Designing a minibinder against a DUF1990 domain-containing protein

The starting design was a minibinder of 75 residues, modelled with one strand lying against its target, a DUF1990 domain-containing protein from Actinomycetota. Nothing was tested at the bench: all structures and effects on binding are computed predictions.

Target sequence: MMHAVESEERTDAPRPVVETSVEGGRRLASAYWREVERTTRGLVRVRHAPEGPALRALGTSLIKFGPPHIQAAEHRVSCRYPIEGGLLARRPGGSITFAQDGSVLISSISGFHPRLATLPVLYAHVQARIHAVVSRRYFARLVREGAT

Starting design: MSLREEFFRLFRRYRRRGLGLRETLDRMAREFRRRGVDAQWNYDPRERRYYFIIKRRGEPEYMYYYLDEDDDYDA

Predicted starting complex, target first:
């Protein structure tokens, strides 16, 4: 089935890492974008704009996101970014979401439409692995240092 | 018209008048509040970014817009 990609990473933290508030949701997401830059050793940068963040490499936008939507409830906060385009997306659609449900940390991609890669091996590795690797490192840093 | 469309419409309007970024955000927040939308902005000095937050009353989701301090939004 080639319609959409679903991917979810989760981990149990010893305690909640952000408050269940709009600011907590913002901090949760900001930590992920910083981890993208760290994990890729600066080869992928995150450009922030009111239209949403974009993952940039080699003078091009790999993935473009829209502005985030944050929900905060008594025991859960989430920050969802719609996926709107970029070189690695066949078309707009889907989202990436960062959530804390109690003390469970979640990073998920839903409904993403990848472009078939005819790109260099670096692009293929980044496309194929970035969510899982970045999410595992992001969770580890959140548990160790909290969201900043 | 969606809140996202309204955000960009007002933002472009005030910026075309030559208003500074903080004054633009202040006027936008007042206009959204006049229309019954919860709106506020803050500045994060670590990231050197403003963020503008809006939410319809009675709805659970906040929408959130980053604006880099140094970007030229007139282009």
């Amino acid at each position: 089935m080639m319609h959409a990609v679903e991917s979810e990473e989760r981990t149990d933290a010893p305690r909640p890492v952000v408050e269940t508030s709009v600011e907590g949701g913002r901090r949760l997401a900001s930590a992920y974008w910083r981890e993208v830059e760290r994990t890729t050793r600066g080869l992928v940068r995150v450009r922030h704009a009111p239209e949403g963040p974009a993952l940039r490499a080699l003078g091009t936008s790999l993935i473009k996101f829209g502005p985030p939507h944050i929900q905060a409830a008594e025991h859960r906060v989430s920050c969802r970014y719609p996926i709107e385009g970029g070189l690695l997306a066949r078309r707009p659609g889907g989202s990436i979401t960062f959530a804390q449900d109690g003390s469970v940390l979640i990073s998920s991609i839903s409904g993403f439409h990848p472009r078939l890669a005819t790109l260099p091996v670096l692009y293929a590795h980044v496309q194929a692995r970035i969510h899982a690797v970045v999410s595992r490192r992001y969770f580890a840093r959140l548990v160790r240092e909290g969201a900043t | 018209m969606s809140l996202r469309e309204e955000f960009f419409r007002l933002f472009r309007r005030y910026r075309r008048r030559g208003l500074g970024l903080r004054e633009t955000l202040d006027r936008m927040a007042r206009e959204f509040r006049r229309r019954g939308v919860d709106a506020q902005w803050n500045y994060d000095p670590r990231e050197r970014r403003y963020y503008f937050i809006i939410k319809r009353r009675g709805e659970p989701e906040y929408m959130y817009y980053y604006l880099d301090e140094d970007d030229d939004y007139d282009a």

The binder's third strand paired with the target through backbone hydrogen bonds, binder Y62 to target I70 and binder Y64 to target P68. Binder F7, F8, Y65, L67 and Y73 gathered around the target's loop residue P50, while Y51 and I53 of the binder's second strand rested on R26 and V22 of a target helix. Salt bridges joined binder R4, D44, E47 and E61 to target E84, R26, R34 and R80, respectively. Each design below was compared with the parent sequence, meaning the best one found up to that point.

Design 1. The change D68L replaced an aspartate in the binder's third strand that only grazed target H48. With D68L in place, the binder appeared in the model to underperform the parent sequence, which was kept. The variant could not be placed reliably on the target. So faint an original contact explains little, although a nonpolar leucine may be ill suited to this polar edge.

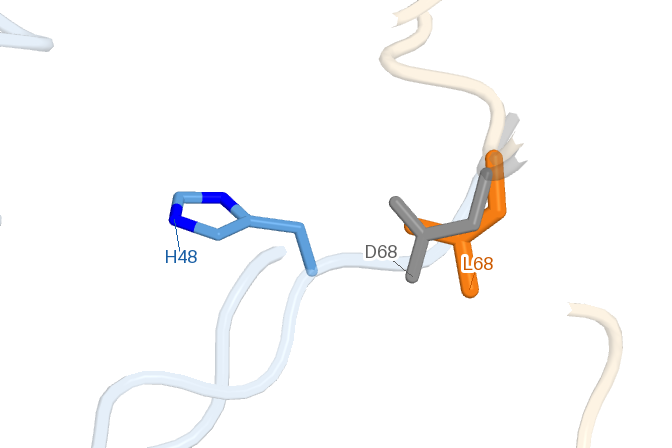
D68L beside target H48, with the old side chain in gray, the new one in orange and target residues in blue. These views use one predicted model apiece and draw its polar contacts as dashes; only those that persist from model to model count as bonds in the text.

Design 2. E61N altered a binder loop glutamate that lay against target H69 and Q71, hydrogen-bonded to both and formed a salt bridge with target R80. The predicted verdict against the parent sequence was weaker binding, and the change was dropped. No dependable pose emerged. Asparagine is shorter and uncharged, so it presumably could not replace the pairing with R80.

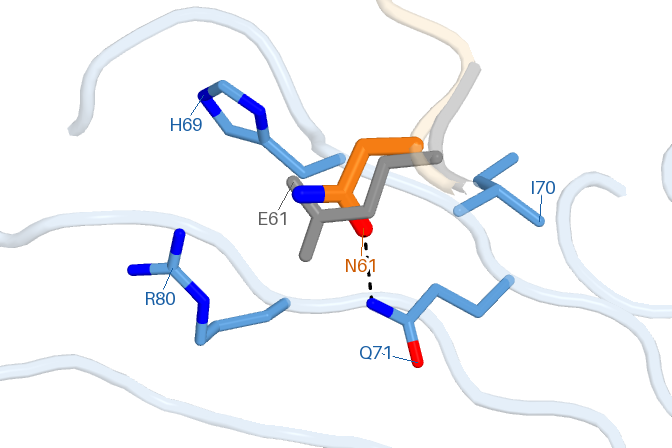
E61N with target H69, I70, Q71 and R80.

Design 3. Y66I exchanged a tyrosine in the binder's third strand that rested on target R26 and H48. For Y66I, the model expected binding to fall steeply, so the tyrosine stayed. The position of the bound variant was uncertain. Isoleucine branches close to the backbone and has no polar group, and either feature may have fitted poorly between these polar target side chains.

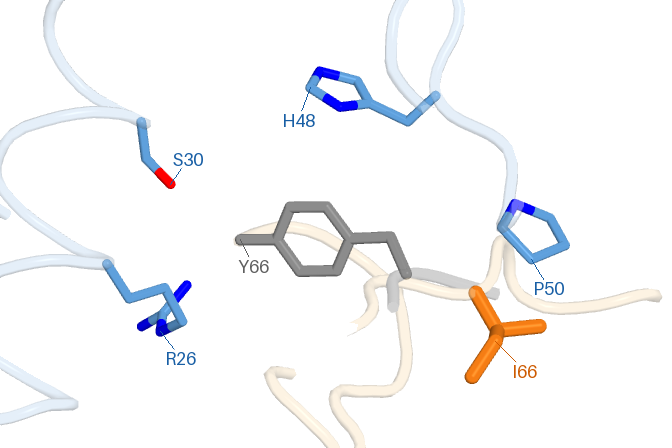
Y66I laid onto the earlier design's pose, with target R26, S30, H48 and P50.

Design 4. D71E lengthened an acidic residue in a binder loop that lightly brushed target R47 and H48. Following D71E, the complex showed improved predicted binding, and this became the parent sequence. The glutamate made no persistent contact with the target, so the contacts do not explain the gain. Its longer reach may have brought negative charge nearer to target R47.

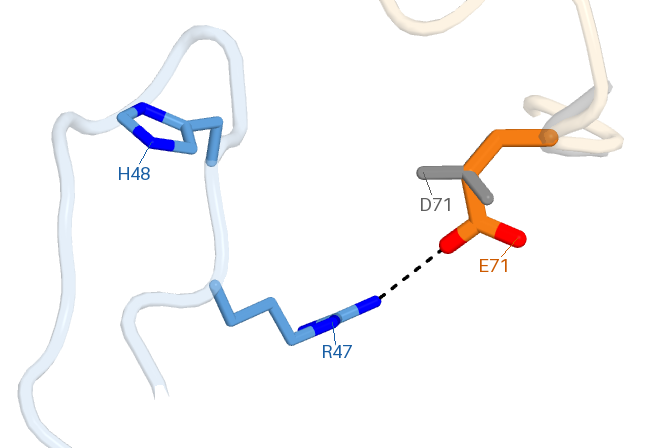
D71E near target R47 and H48.

Design 5. E61I returned to the binder glutamate that touched target H69 and Q71, hydrogen-bonded to H69 and paired with R80. Relative to the parent sequence, E61I was predicted to bind far worse and was discarded. Its placement was unreliable. An isoleucine side chain offers neither charge nor hydrogen bonds, which probably left this polar patch without a partner.

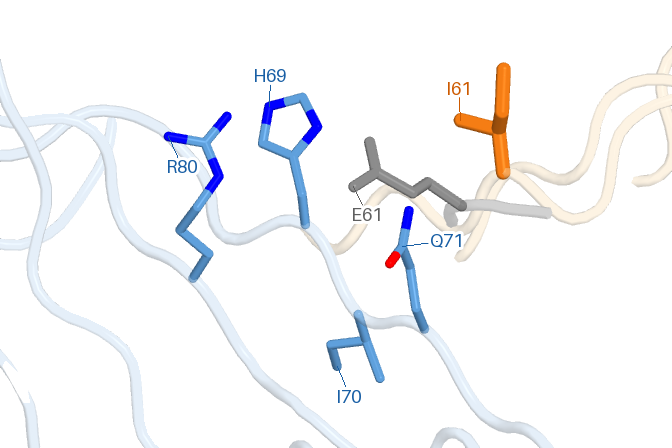
E61I with target H69, I70, Q71 and R80.

Design 6. Y51D changed a tyrosine in the binder's second strand that lay along target R26 and hydrogen-bonded to it. With Y51D in place, the modelled binder fell far short of the parent sequence, and Y51 was retained. No trustworthy pose was found. An acid might seem a natural partner for arginine, but the broad ring probably supplied a surface for R26 that a short aspartate could not.

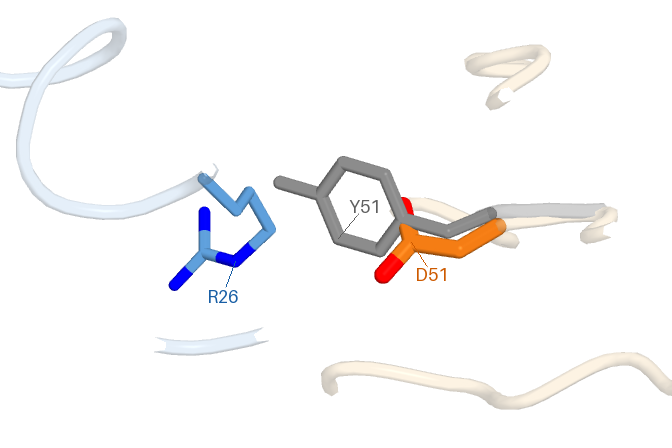
Y51D beside target R26.

Design 7. R46W replaced a binder loop arginine that touched the target's last residue, T148, and hydrogen-bonded to its backbone. The comparison with the parent sequence predicted much weaker binding, so arginine remained. The variant had no well-defined bound position. A bulky, rigid indole may have been hard to accommodate where a flexible, charged side chain had been.

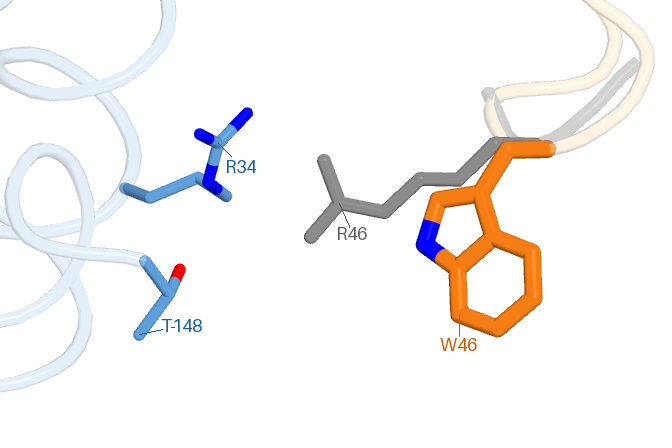
R46W with target R34 and T148.

Design 8. E61Q substituted an amide for the binder carboxylate that met target H69, Q71 and R80. For E61Q, the model expected binding to drop sharply, and the parent sequence stood. Glutamine still lay against H69 and Q71 and hydrogen-bonded to both, but the salt bridge with R80 was gone. Since length and hydrogen bonding were preserved, negative charge was the likely requirement, consistent with the asparagine and isoleucine results.

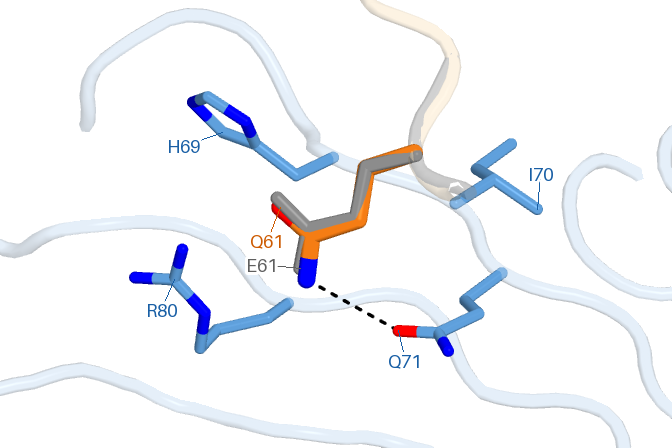
E61Q with target H69, I70, Q71 and R80.

Design 9. E71Q neutralized the binder loop glutamate, which had no lasting target contact. Following E71Q, the complex showed impaired predicted binding, and the glutamate was kept. The glutamine just skimmed target H48, which does not account for the loss. Since glutamate had outperformed both aspartate and glutamine, length and charge may both have mattered near target R47.

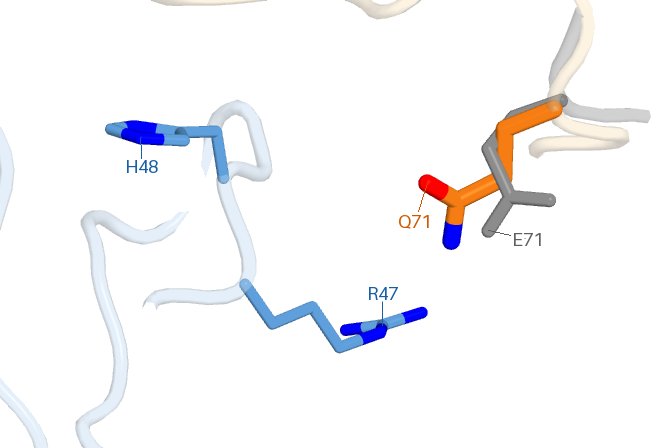
E71Q near target R47 and H48.

Design 10. D68M altered the binder strand aspartate that made only glancing contact with target H48. Relative to the parent sequence, D68M was predicted to bind much less well and was set aside. It gave no reliable pose. Both nonpolar replacements had now lost ground, suggesting that the aspartate complemented the region of target R47 and H48 or supported the binder's own fold.

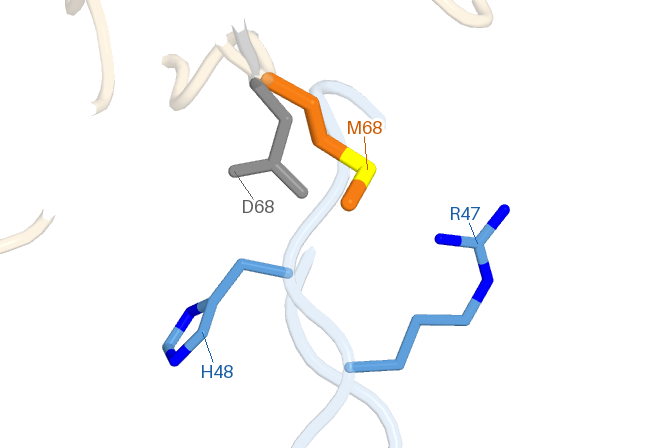
D68M near target R47 and H48.

Design 11. Y66D replaced the tyrosine in the binder's third strand, which in the current parent sequence rested on target P68. With Y66D in place, the binder appeared in the model to outbind the parent sequence and succeeded it. The aspartate only skirted target H48, A49 and P50, but other contacts shifted. Binder D44 and I53 settled against target R26 and V22, respectively, and binder Y64 gained a hydrogen bond to target Y81. Binder P60 left target Q71, and binder Y64 left target V22. A small polar residue may have let the surfaces seat better, as isoleucine evidently had not.

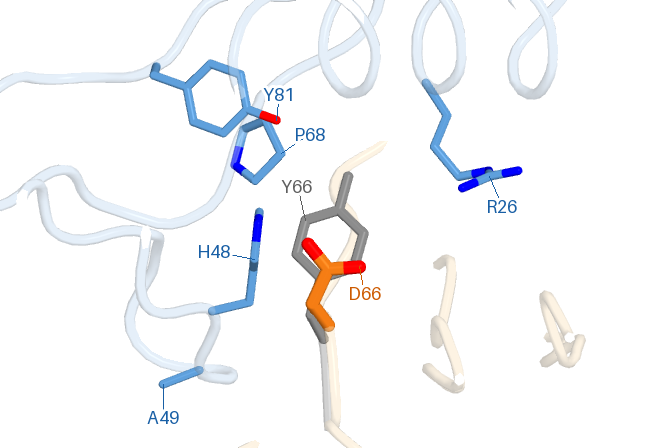
Y66D with target R26, H48, A49, P68 and Y81.

Design 12. Y64M changed the binder strand tyrosine that lay against target R26, P68 and I70, with a backbone hydrogen bond to P68 and another hydrogen bond to target Y81. Set against the parent sequence, the prediction was stronger binding, and the change was carried forward. Methionine kept the packing and backbone pairing but lost the bond to Y81. Elsewhere, binder E71 formed a salt bridge with target R47, and binder Y73 reached target A49. A flexible nonpolar chain probably fitted this site better than a rigid ring.

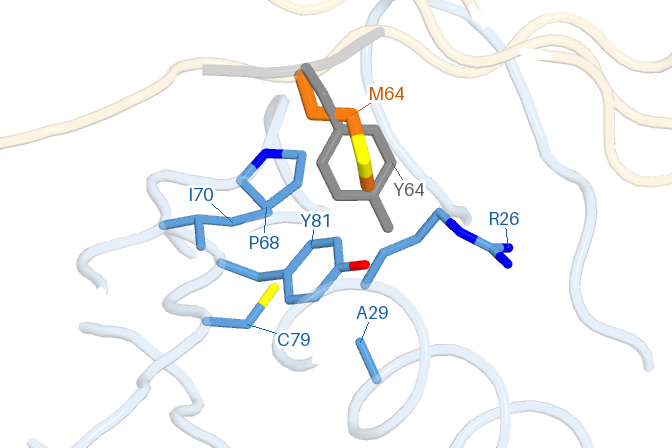
Y64M with target R26, A29, P68, I70, C79 and Y81.

Design 13. F8Y added a hydroxyl to a phenylalanine in the binder's first helix that contacted target P50 and E51. For F8Y, the model expected binding to hold, and the parent sequence was retained. Tyrosine kept those contacts and hydrogen-bonded to the P50 backbone, while binder R46 bonded to the backbone of target T148. The shared ring probably did the useful work, with new hydrogen bonds merely replacing those to water.

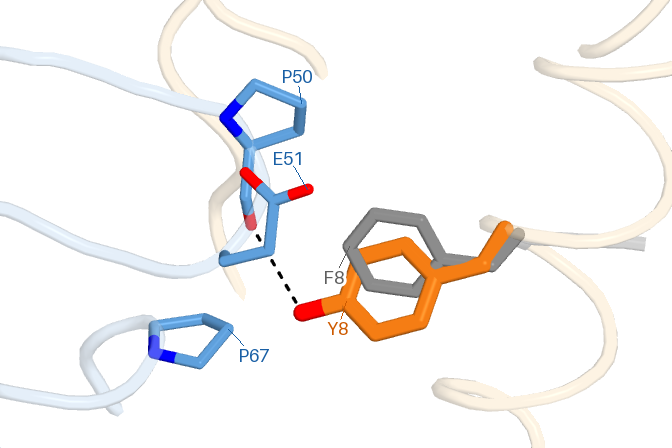
F8Y with target P50, E51 and P67.

Design 14. D44E extended an aspartate in the binder's first strand that touched target R26 and formed a salt bridge with it. Following D44E, the complex showed essentially unchanged predicted binding, so D44 stayed. Glutamate preserved the bridge but approached the like charge of target E23. Either acid apparently served R26, and extra length brought no net benefit.

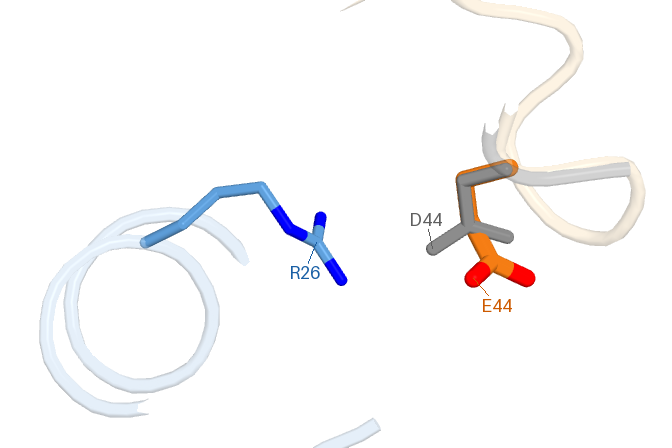
D44E beside target R26.

Design 15. R49H replaced an arginine in the binder's second strand that lay against target H48 and hydrogen-bonded to it. Relative to the parent sequence, R49H was predicted to bind about the same and was not adopted. Histidine kept the contact without the hydrogen bond. Binder D66 now touched and hydrogen-bonded to target H48, while binder D44 lost its close packing with target R26. These shifts may have balanced one another.

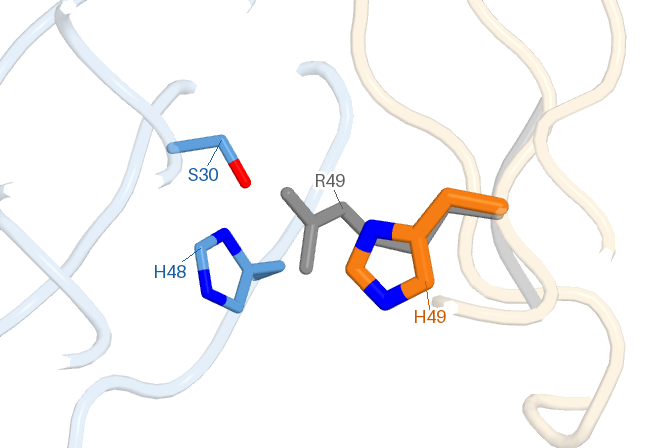
R49H with target S30 and H48.

Design 16. D66V exchanged the binder aspartate at the fringe of target H48, A49 and P50. With D66V in place, the modelled binder lagged far behind the parent sequence, which was kept. No credible pose was obtained. Valine is small, so compactness alone was evidently insufficient. Like isoleucine, it is nonpolar and branched near the backbone, a combination that seemed unsuitable here.

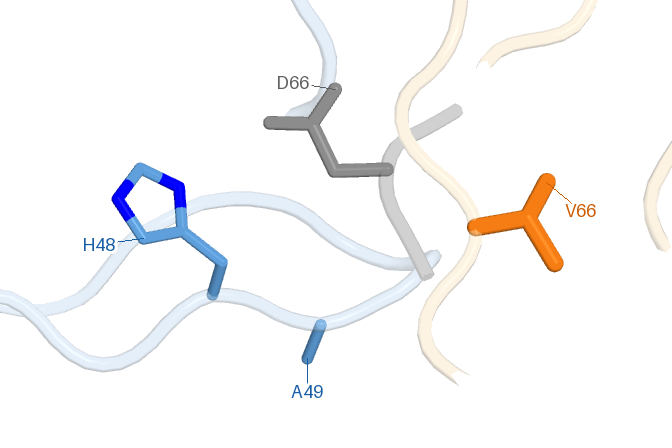
D66V near target H48 and A49.

Design 17. F7L replaced a phenylalanine in the binder's first helix that rested on target P50. The predicted result against the parent sequence was far weaker binding, and F7 remained. Leucine made no sustained target contact. Binder R4 gained contact with target E51, but binder F8 lost it, binder E47 lost its salt bridge to target R26, and binder E61 lost its hydrogen bond to target H69. Aromatic rings stack well on proline, and removing this one probably loosened the wider interface.

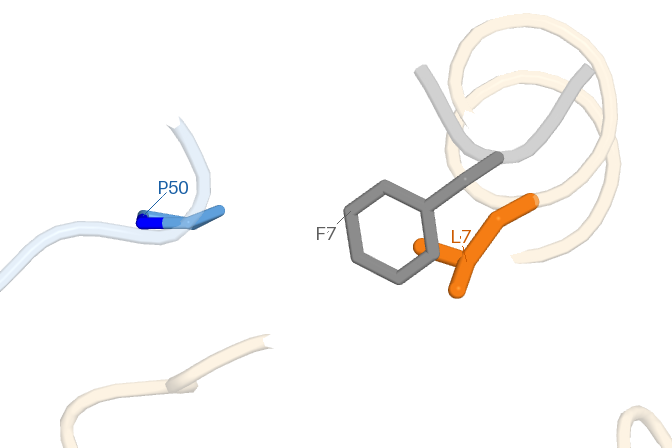
F7L beside target P50.

Design 18. D66E lengthened the binder aspartate that marginally contacted target H48, A49 and P50. For D66E, the model expected binding to stay level, leaving the parent sequence in place. Glutamate hydrogen-bonded to target H48 and Y81, while binder D44 lost its packing against target R26. The position seemed to accept either acid, and the added bonds gave no clear advantage.

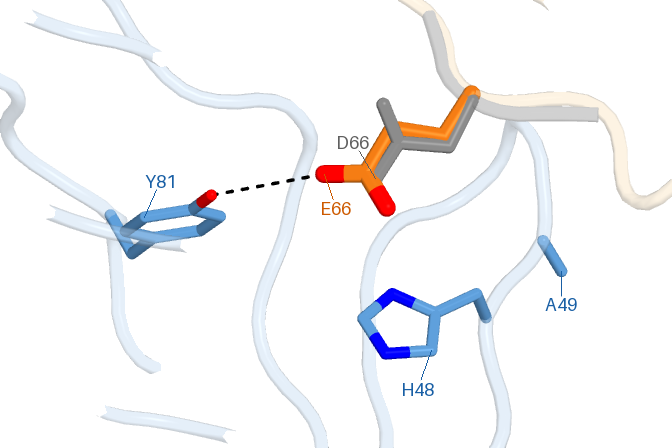
D66E with target H48, A49 and Y81.

The best sequence overall was that of design 12, carrying D71E+Y66D+Y64M. It was predicted to bind far better than the starting design, with a confidently modelled interface.

Final design: MSLREEFFRLFRRYRRRGLGLRETLDRMAREFRRRGVDAQWNYDPRERRYYFIIKRRGEPEYMMYDLDEDEDYDA

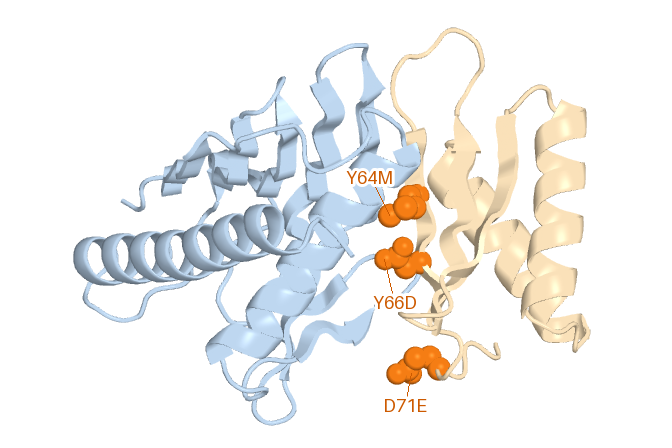
The final complex, with the target in pale blue, the binder in pale orange and the side chains that differ from the start as orange spheres.

The predictions favored a binder whose residues 62 and 64 paired backbone to backbone with target I70 and P68, with flexible, nonpolar methionine preferred to tyrosine at binder 64. They favored aromatic rings at binder 7, against target P50, and at binder 51, against target R26. Either phenylalanine or tyrosine served at binder 8. Binder Y65, L67 and Y73 completed the cover of target P50, although they were never varied.

Around this core, the predictions favored acids: glutamate at binder 61 for target R80, glutamate at binder 71 for target R47, and either aspartate or glutamate at binder 44, facing target R26, and at binder 66, near target H48. Binder 49 accepted arginine or histidine. The changes to avoid, on this computed evidence, were neutralizing binder 61 or 71, placing branched nonpolar residues at 66 or nonpolar ones at 68, putting tryptophan at 46, and giving up the rings at 7 and 51.